The target is a bacterial toxin, and the binder is an antibody Fv. The site spans strands, loops and helices, mixing hydrophobic and aromatic side chains with several lysines.

Target sequence: MEKKDIDKPEKSNTIVYTIRWNPTKSARLKRIRGVSFEEIIHTKLLYICDHPSRNDQQVFIFDYKGYIWAVPFVIDSEGIFLKTLYPSRKFKKIYKKG

Starting Fv: VH: EVQLVQSGAEVKKPGESLKISCKGSGYTFSDGVIGWVRQMPGKGLEWMGDIILFLDETYYSEKFKVQVTISADKSISTAYLQWSSLKASDTAMYYCARTSYDFFIAGIYWGQGTLVTVSS VL: DIVMTQTPLSLSVTPGQPASISCRSSQSLLPLPNYNLAHWYLQKPGQSPQLLIYEASNRFEGVPDRFSGSGSGTDFTLKISRVEAEDVGVYYCMQFFLRPYTFGQGTKVEIK

In silico complex, binder last:
Amino acid sequence: MEKKDIDKPEKSNTIVYTIRWNPTKSARLKRIRGVSFEEIIHTKLLYICDHPSRNDQQVFIFDYKGYIWAVPFVIDSEGIFLKTLYPSRKFKKIYKKG
Amino acid sequence: EVQLVQSGAEVKKPGESLKISCKGSGYTFSDGVIGWVRQMPGKGLEWMGDIILFLDETYYSEKFKVQVTISADKSISTAYLQWSSLKASDTAMYYCARTSYDFFIAGIYWGQGTLVTVSS
Amino acid sequence: DIVMTQTPLSLSVTPGQPASISCRSSQSLLPLPNYNLAHWYLQKPGQSPQLLIYEASNRFEGVPDRFSGSGSGTDFTLKISRVEAEDVGVYYCMQFFLRPYTFGQGTKVEIK
Repeated sequence: MEKKDIDKPEKSNTIVYTIRWNPTKSARLKRIRGVSFEEIIHTKLLYICDHPSRNDQQVFIFDYKGYIWAVPFVIDSEGIFLKTLYPSRKFKKIYKKG
Repeated sequence: EVQLVQSGAEVKKPGESLKISCKGSGYTFSDGVIGWVRQMPGKGLEWMGDIILFLDETYYSEKFKVQVTISADKSISTAYLQWSSLKASDTAMYYCARTSYDFFIAGIYWGQGTLVTVSS
Repeated sequence: DIVMTQTPLSLSVTPGQPASISCRSSQSLLPLPNYNLAHWYLQKPGQSPQLLIYEASNRFEGVPDRFSGSGSGTDFTLKISRVEAEDVGVYYCMQFFLRPYTFGQGTKVEIK
């Protein structure tokens, strides 16, 4: 067990994020919407904003496959959990105006 | 070129109101985000909040949420920071700064600063 | 709130010598692969802050190549390979991951 070296101070409050999601939901999103969590997290991040109606969530905004995608997420003790993904007509108008 | 031009220095007394401005040019103002940053004399930088103009949303650091109001007038490409009742502890330099959506960078362009002095 | 801690808070450097500034965040600034949401700014005496390095390691346009940034997750470093007189000022790291956005305390760099 590597809990503690007797001559080393413990590290302070550092949080390392692990990105997680429901794998069954990811497969369903790929089938229905054409994009999975596995692929979207490697695409171009445009913005991070607060969720418009859920005060405990934030939203990643990605540019992928000619669409702008919104991916709501939460941060918990294990890291980041992705809730869903959907194309955003609002952000598409902003980023794809020309 | 992108420019943010702030209103001039202010000398005020405690209890007075104040509204300072930040006028943007060289980009489409209504598509942007304008943040406000405080620097107390001899101190570091503090993010106060921002306004996301295309969403008409305003976010505040909890420290400043009750103390100031952030707003904008898109028709004249101007963001505002205002106090209803100034305190001596509000004496500071105040900067506006633009966030770039293309690079997801806060504070890519900064105004020249507005010095606010509050003394009795 | 994410706390950004800079070390050292002050440097006195002989012209032409290197300088190194460290910044540590209280939580990871890497929410996604390859996105370290930390920036570096320089505030020269009497001036507004100016962007030097974005996303931990990318020099902003017009920034001399003697400035470089490195690090990932919670530990970030700004290096100046050869300090010049115009590099005098206060250097700040900043996180741009979660509101409220926060700066480090600043590192004052002086020429001795």

HC and LC mark the antibody's heavy and light chains, each numbered sequentially rather than by an antibody scheme. All structures and outcomes here are computed, and none comes from an experiment.

At the start, the LC loops lie against target Tyr17, Leu45, Ile48, Phe60 and their neighbours. The HC loops cover target Tyr47 and reach the helix bearing Lys90, Ile94 and Tyr95. Each mutant is compared with the current lead, initially this Fv.

## Mutant 1: LC Y35N and R99G

With LC Y35N and R99G together, predicted binding is weaker. In the lead, LC Tyr35 rests on target Leu45 and hydrogen-bonds to its backbone, while LC Arg99 hydrogen-bonds to target Tyr47. The mutant cannot be placed reliably. Asparagine has less reach and glycine has no side chain, so either loss could matter.

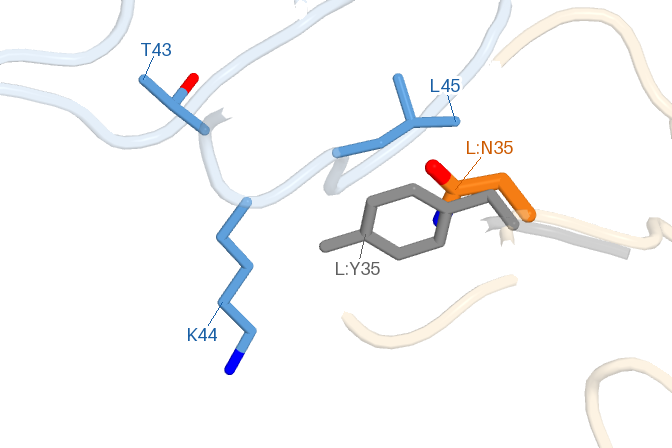
LC Y35N near target Thr43, Lys44 and Leu45, with the old side chain gray, the new one orange and target residues blue. Each close-up shows one of several predicted models, with close polar atoms joined by dashes; a bond that most other predictions lack is treated as absent in the text.

## Mutant 2: LC P31I

LC P31I is predicted to be deleterious. Isoleucine meets target Phe60 just as proline does, and HC Val33 gains contact with target Tyr47, so the contacts do not explain the decline. Proline may help hold CDR-L1 in shape.

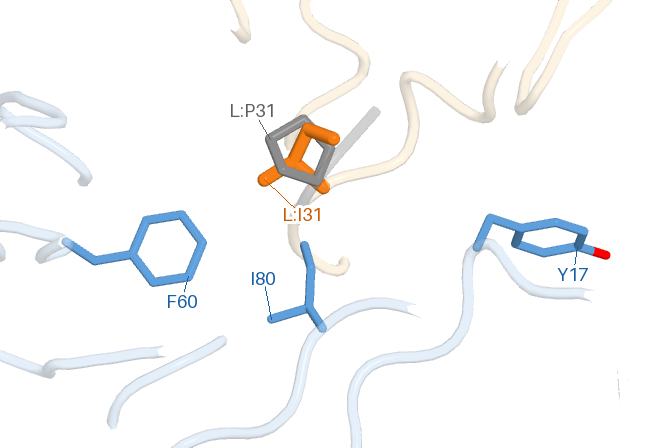
LC P31I with target Tyr17, Phe60 and Ile80.

## Mutant 3: HC D31Y

HC D31Y is predicted to be neutral and is not kept. In CDR-H1, Asp31 forms a salt bridge with target Lys97, whereas tyrosine finds no lasting partner. LC Pro33 gains contact with target Ile41. The salt bridge appears dispensable, as charge pairs exposed to water often are.

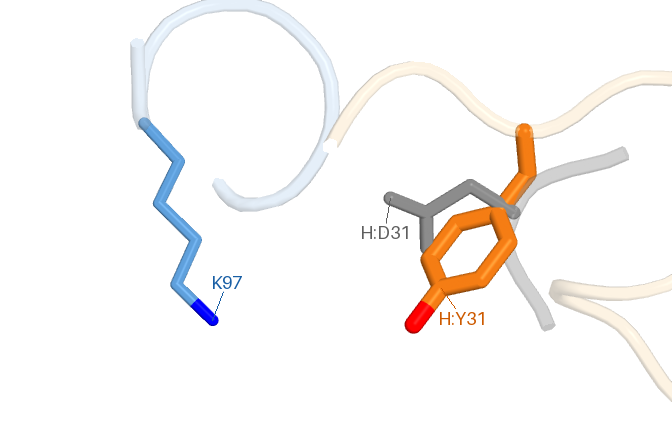
HC D31Y with target Lys97.

## Mutant 4: HC Y101F and LC F97L

Combining HC Y101F with LC F97L gives a far poorer predicted binder. HC Tyr101 in CDR-H3 lies against target Tyr47 and Tyr95, and LC Phe97 in CDR-L3 against target Tyr17 and Ile48. One mutation removes a hydroxyl and the other an aromatic ring. The resulting complex is uncertain, and their effects cannot be separated.

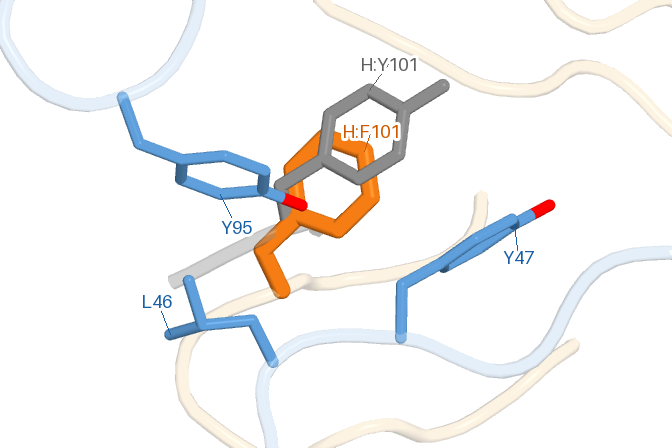
HC Y101F with target Leu46, Tyr47 and Tyr95.

## Mutant 5: HC F54I and LC L32F

HC F54I plus LC L32F is expected to reduce affinity sharply. HC Phe54 in CDR-H2 sits on target Phe91 and Ile94, while LC Leu32 nestles among target Ile41, Leu45, Phe60 and Phe62. No dependable binding mode emerges for the mutant. A ring at LC 32 may crowd that hydrophobic cluster, or isoleucine at HC 54 may cover the helix less well.

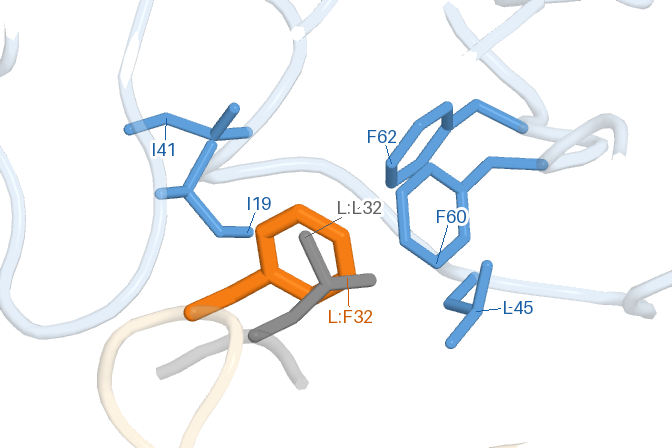
LC L32F with target Ile19, Ile41, Leu45, Phe60 and Phe62.

## Mutant 6: LC P31M

LC P31M makes predicted binding much weaker. Proline's contact with target Phe60 gives way to an interface too uncertain to read. Methionine and isoleucine are both hydrophobic and both fall short, suggesting that proline's compact shape or backbone constraint matters here.

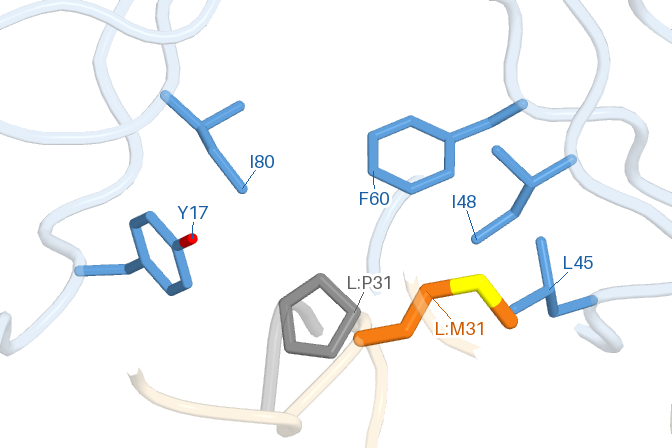
LC P31M laid onto the lead's pose, with target Tyr17, Leu45, Ile48, Phe60 and Ile80.

## Mutant 7: LC L32F and L98V

The pair LC L32F and L98V is predicted to be strongly deleterious. It enlarges LC Leu32 within its hydrophobic cluster and shortens LC Leu98, which touches target Ile75. The new contacts cannot be assigned with confidence. L32F now features in two large declines, which makes it a suspect, although neither mutant isolates it.

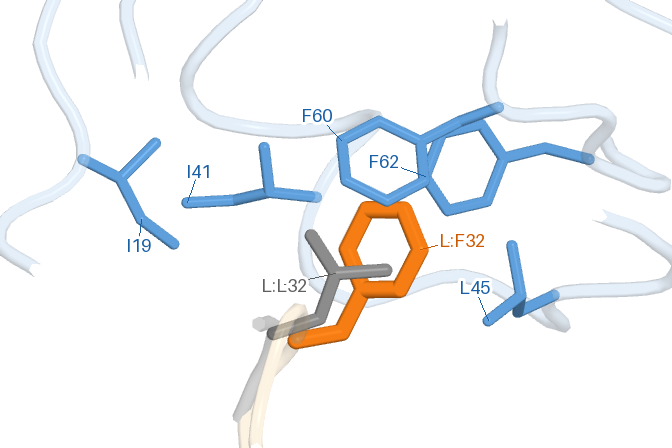
LC L32F laid onto the lead's pose, with target Ile19, Ile41, Leu45, Phe60 and Phe62.

## Mutant 8: HC Y101L

HC Y101L is expected to enhance affinity, and this mutant becomes the current lead. Where tyrosine contacts target Tyr47 and Tyr95, leucine contacts target Ile94 and Tyr95. LC Pro33 also picks up target Ile41. A smaller, branched side chain may fit the helix's nonpolar face better than a flat ring does.

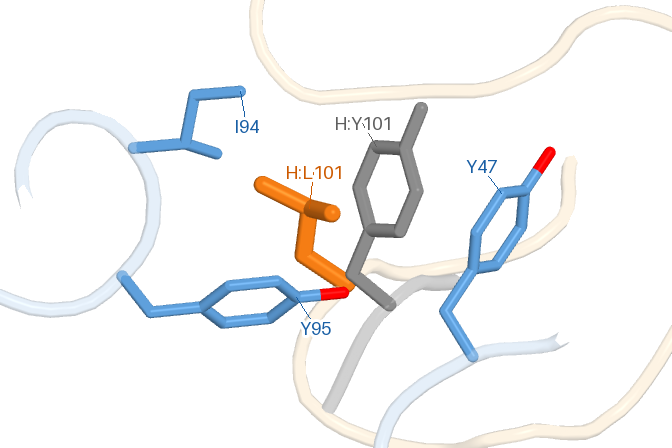
HC Y101L with target Tyr47, Ile94 and Tyr95.

## Mutant 9: LC F97M

LC F97M yields a much poorer predicted binder. In the current lead, LC Phe97 presses against target Ile48 and Ile75, but with methionine the Fv has no well-defined placement. A flexible chain probably cannot replace the broad, rigid ring on these strands. Losing this ring may also have contributed in mutant 4.

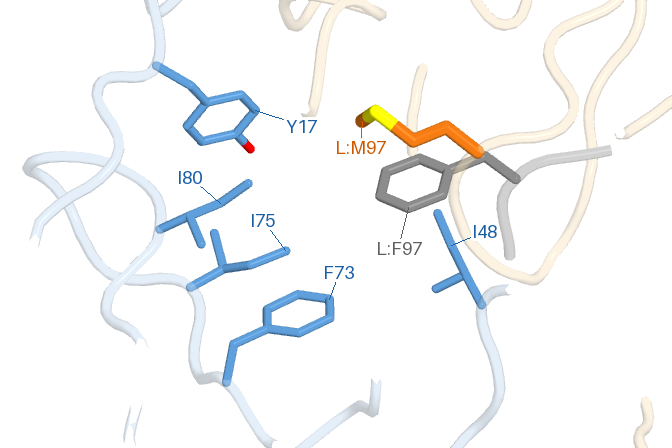
LC F97M with target Tyr17, Ile48, Phe73, Ile75 and Ile80.

## Mutant 10: LC Y35L and L37W

With LC Y35L and L37W, predicted binding is far weaker. Leucine cannot reproduce the hydrogen bond from LC Tyr35 to the target Leu45 backbone. LC Leu37 only grazes target Ile48, and tryptophan may be too bulky there. Without a trustworthy model of the mutant complex, either explanation remains possible.

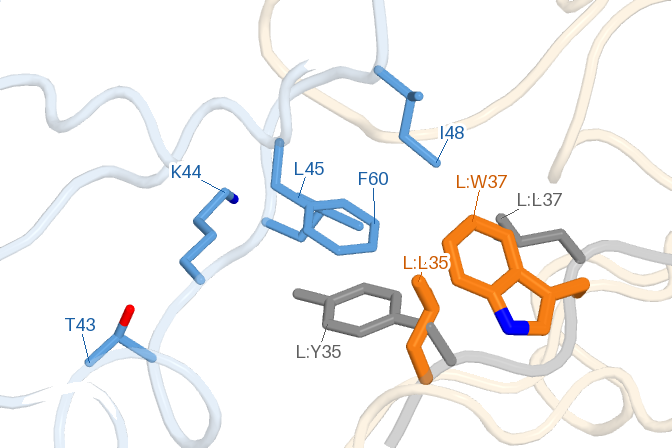
LC Y35L and L37W with target Thr43, Lys44, Leu45, Ile48 and Phe60.

## Mutant 11: LC P31D

LC P31D is expected to reduce affinity greatly. Proline sits against target Phe60, and the aspartate mutant's position is unresolved. Beyond losing proline's constraint, it probably pays a price for bringing a charge to a nonpolar surface.

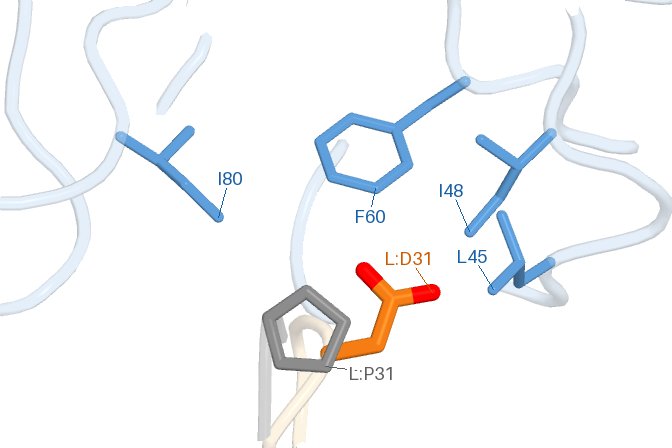
LC P31D laid onto the lead's pose, with target Leu45, Ile48, Phe60 and Ile80.

## Mutant 12: HC F103N

HC F103N is predicted to be highly beneficial and joins Y101L in the current lead. Phe103 in CDR-H3 has no consistent target contact, and asparagine only brushes target Lys44 and Leu45. Elsewhere, HC Phe54 gains target Lys93 and Lys97, and HC Leu55 gains target Ile94. Asparagine's own contacts hardly explain so large a change. Replacing an unused hydrophobic ring with a small polar group may let the HC loops settle better against the target.

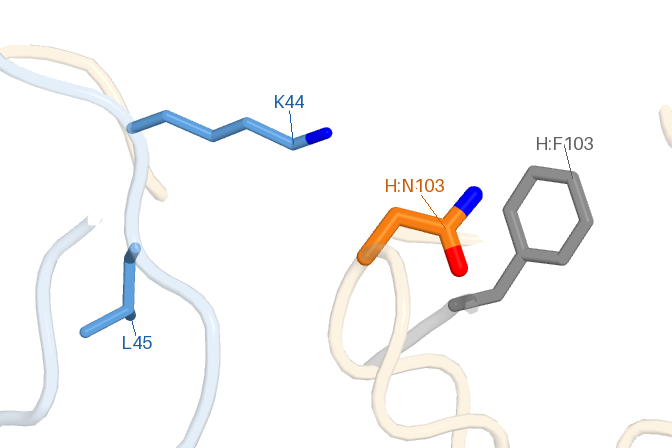
HC F103N with target Lys44 and Leu45.

## Mutant 13: LC N34H

LC N34H leaves predicted binding about the same, so the current lead stands. Both asparagine and histidine merely skim target His42, suggesting that this CDR-L1 side chain contributes little.

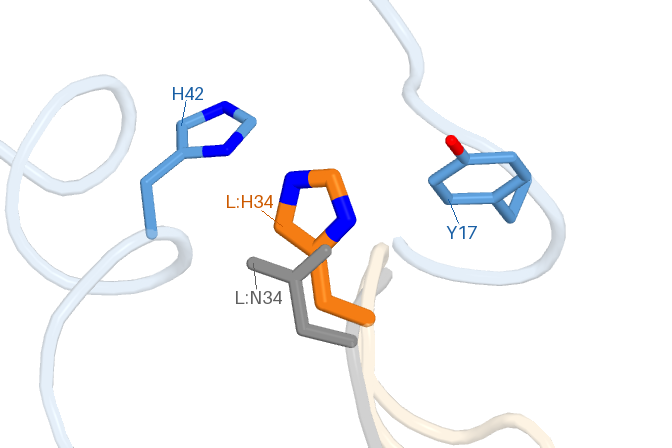
LC N34H with target Tyr17 and His42.

## Mutant 14: HC L55H

HC L55H is predicted to be neutral and is not carried forward. Histidine keeps leucine's contacts with target Lys90 and Ile94 and adds a hydrogen bond to the Lys90 backbone. The cost of stripping water from the polar ring may cancel the gain from that bond.

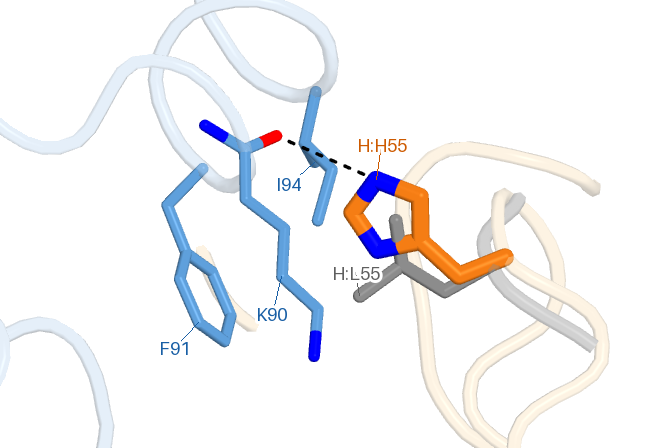
HC L55H with target Lys90, Phe91 and Ile94.

## Mutant 15: HC L55I and LC L37V

Together, HC L55I and LC L37V make a far poorer predicted binder. HC Ile55 keeps target Lys90 but loses Ile94, and LC Val37 gives up leucine's faint contact with target Leu45 and Ile48. HC Phe54 also loses target Lys97, HC Phe104 loses target Leu45, and the HC Asp102 backbone no longer hydrogen-bonds to target Lys44.

A new hydrogen bond from the LC Ser28 backbone to target Tyr17 and contact between LC Phe96 and target Tyr47 do not compensate. Branching closer to the backbone may shift the loops, but neither mutation can be singled out.

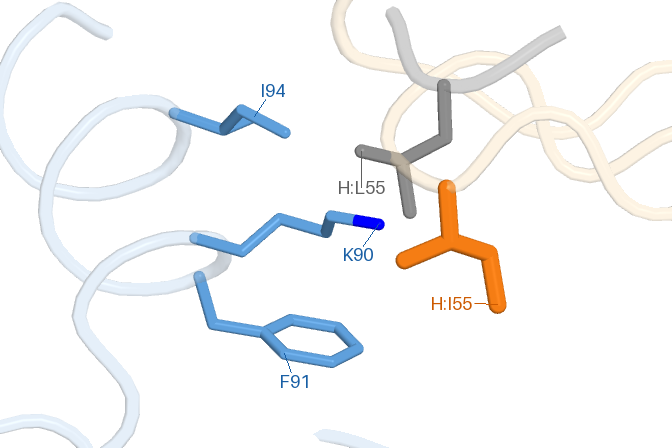
HC L55I with target Lys90, Phe91 and Ile94.

## Mutant 16: HC F54Y and F104L

With HC F54Y and F104L, predicted binding is stronger, and both are kept. HC Tyr54 retains target Lys93 and Ile94 but not Lys97. HC Leu104 retains target Leu45, Leu46 and Tyr47 but not Ile48. LC Ser28 gains contact with target Ile15 and hydrogen-bonds through its backbone to target Tyr17, while HC Ile52 leaves target Tyr47 and LC Pro33 leaves target His42. The benefit may come from a reseating of the Fv, and the credit belongs to the pair.

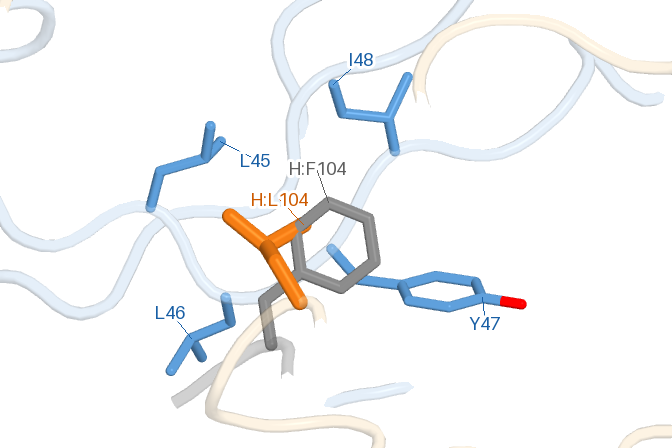
HC F104L with target Leu45, Leu46, Tyr47 and Ile48.

## The final lead

Mutant 16 is the best design overall and a far better predicted binder than the start, with a confidently modelled interface. It carries HC F54Y, Y101L, F103N and F104L, and its LC is unchanged.

Final Fv: VH: EVQLVQSGAEVKKPGESLKISCKGSGYTFSDGVIGWVRQMPGKGLEWMGDIILYLDETYYSEKFKVQVTISADKSISTAYLQWSSLKASDTAMYYCARTSLDNLIAGIYWGQGTLVTVSS VL: DIVMTQTPLSLSVTPGQPASISCRSSQSLLPLPNYNLAHWYLQKPGQSPQLLIYEASNRFEGVPDRFSGSGSGTDFTLKISRVEAEDVGVYYCMQFFLRPYTFGQGTKVEIK

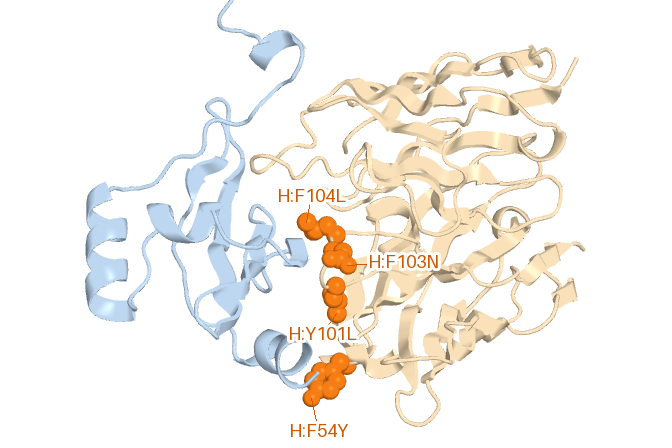
The final complex, with the target pale blue, the binder pale orange and side chains that differ from the start as orange spheres.

## What this target wants

On the LC, the predictions favor closely fitted hydrophobic side chains: Pro31 on target Phe60, and an aromatic Phe97 among target Tyr17, Ile48, Phe73 and Ile75. On the less direct evidence of paired mutations, they also favor keeping LC Leu32 against target Leu45, Phe60 and Phe62, the leucines at LC 37 and 98, and the hydrogen bonds from LC Tyr35 and Arg99.

On the HC, they favor leucine at 101 against target Ile94 and Tyr95, a small polar asparagine at 103, and Tyr54 on the helix paired with Leu104 on target Leu45 to Tyr47. HC 55 accepts leucine or histidine, both of which reach target Ile94. HC 31 and LC 34 tolerate the changes tried.

The predictions argue against replacing LC Pro31 or removing the LC Phe97 ring and, more tentatively, against extra bulk at LC 32 or beta-branched residues at HC 55 and LC 37. Overall, they favor nonpolar side chains of the right shape over simply adding hydrophobic bulk or another hydrogen bond.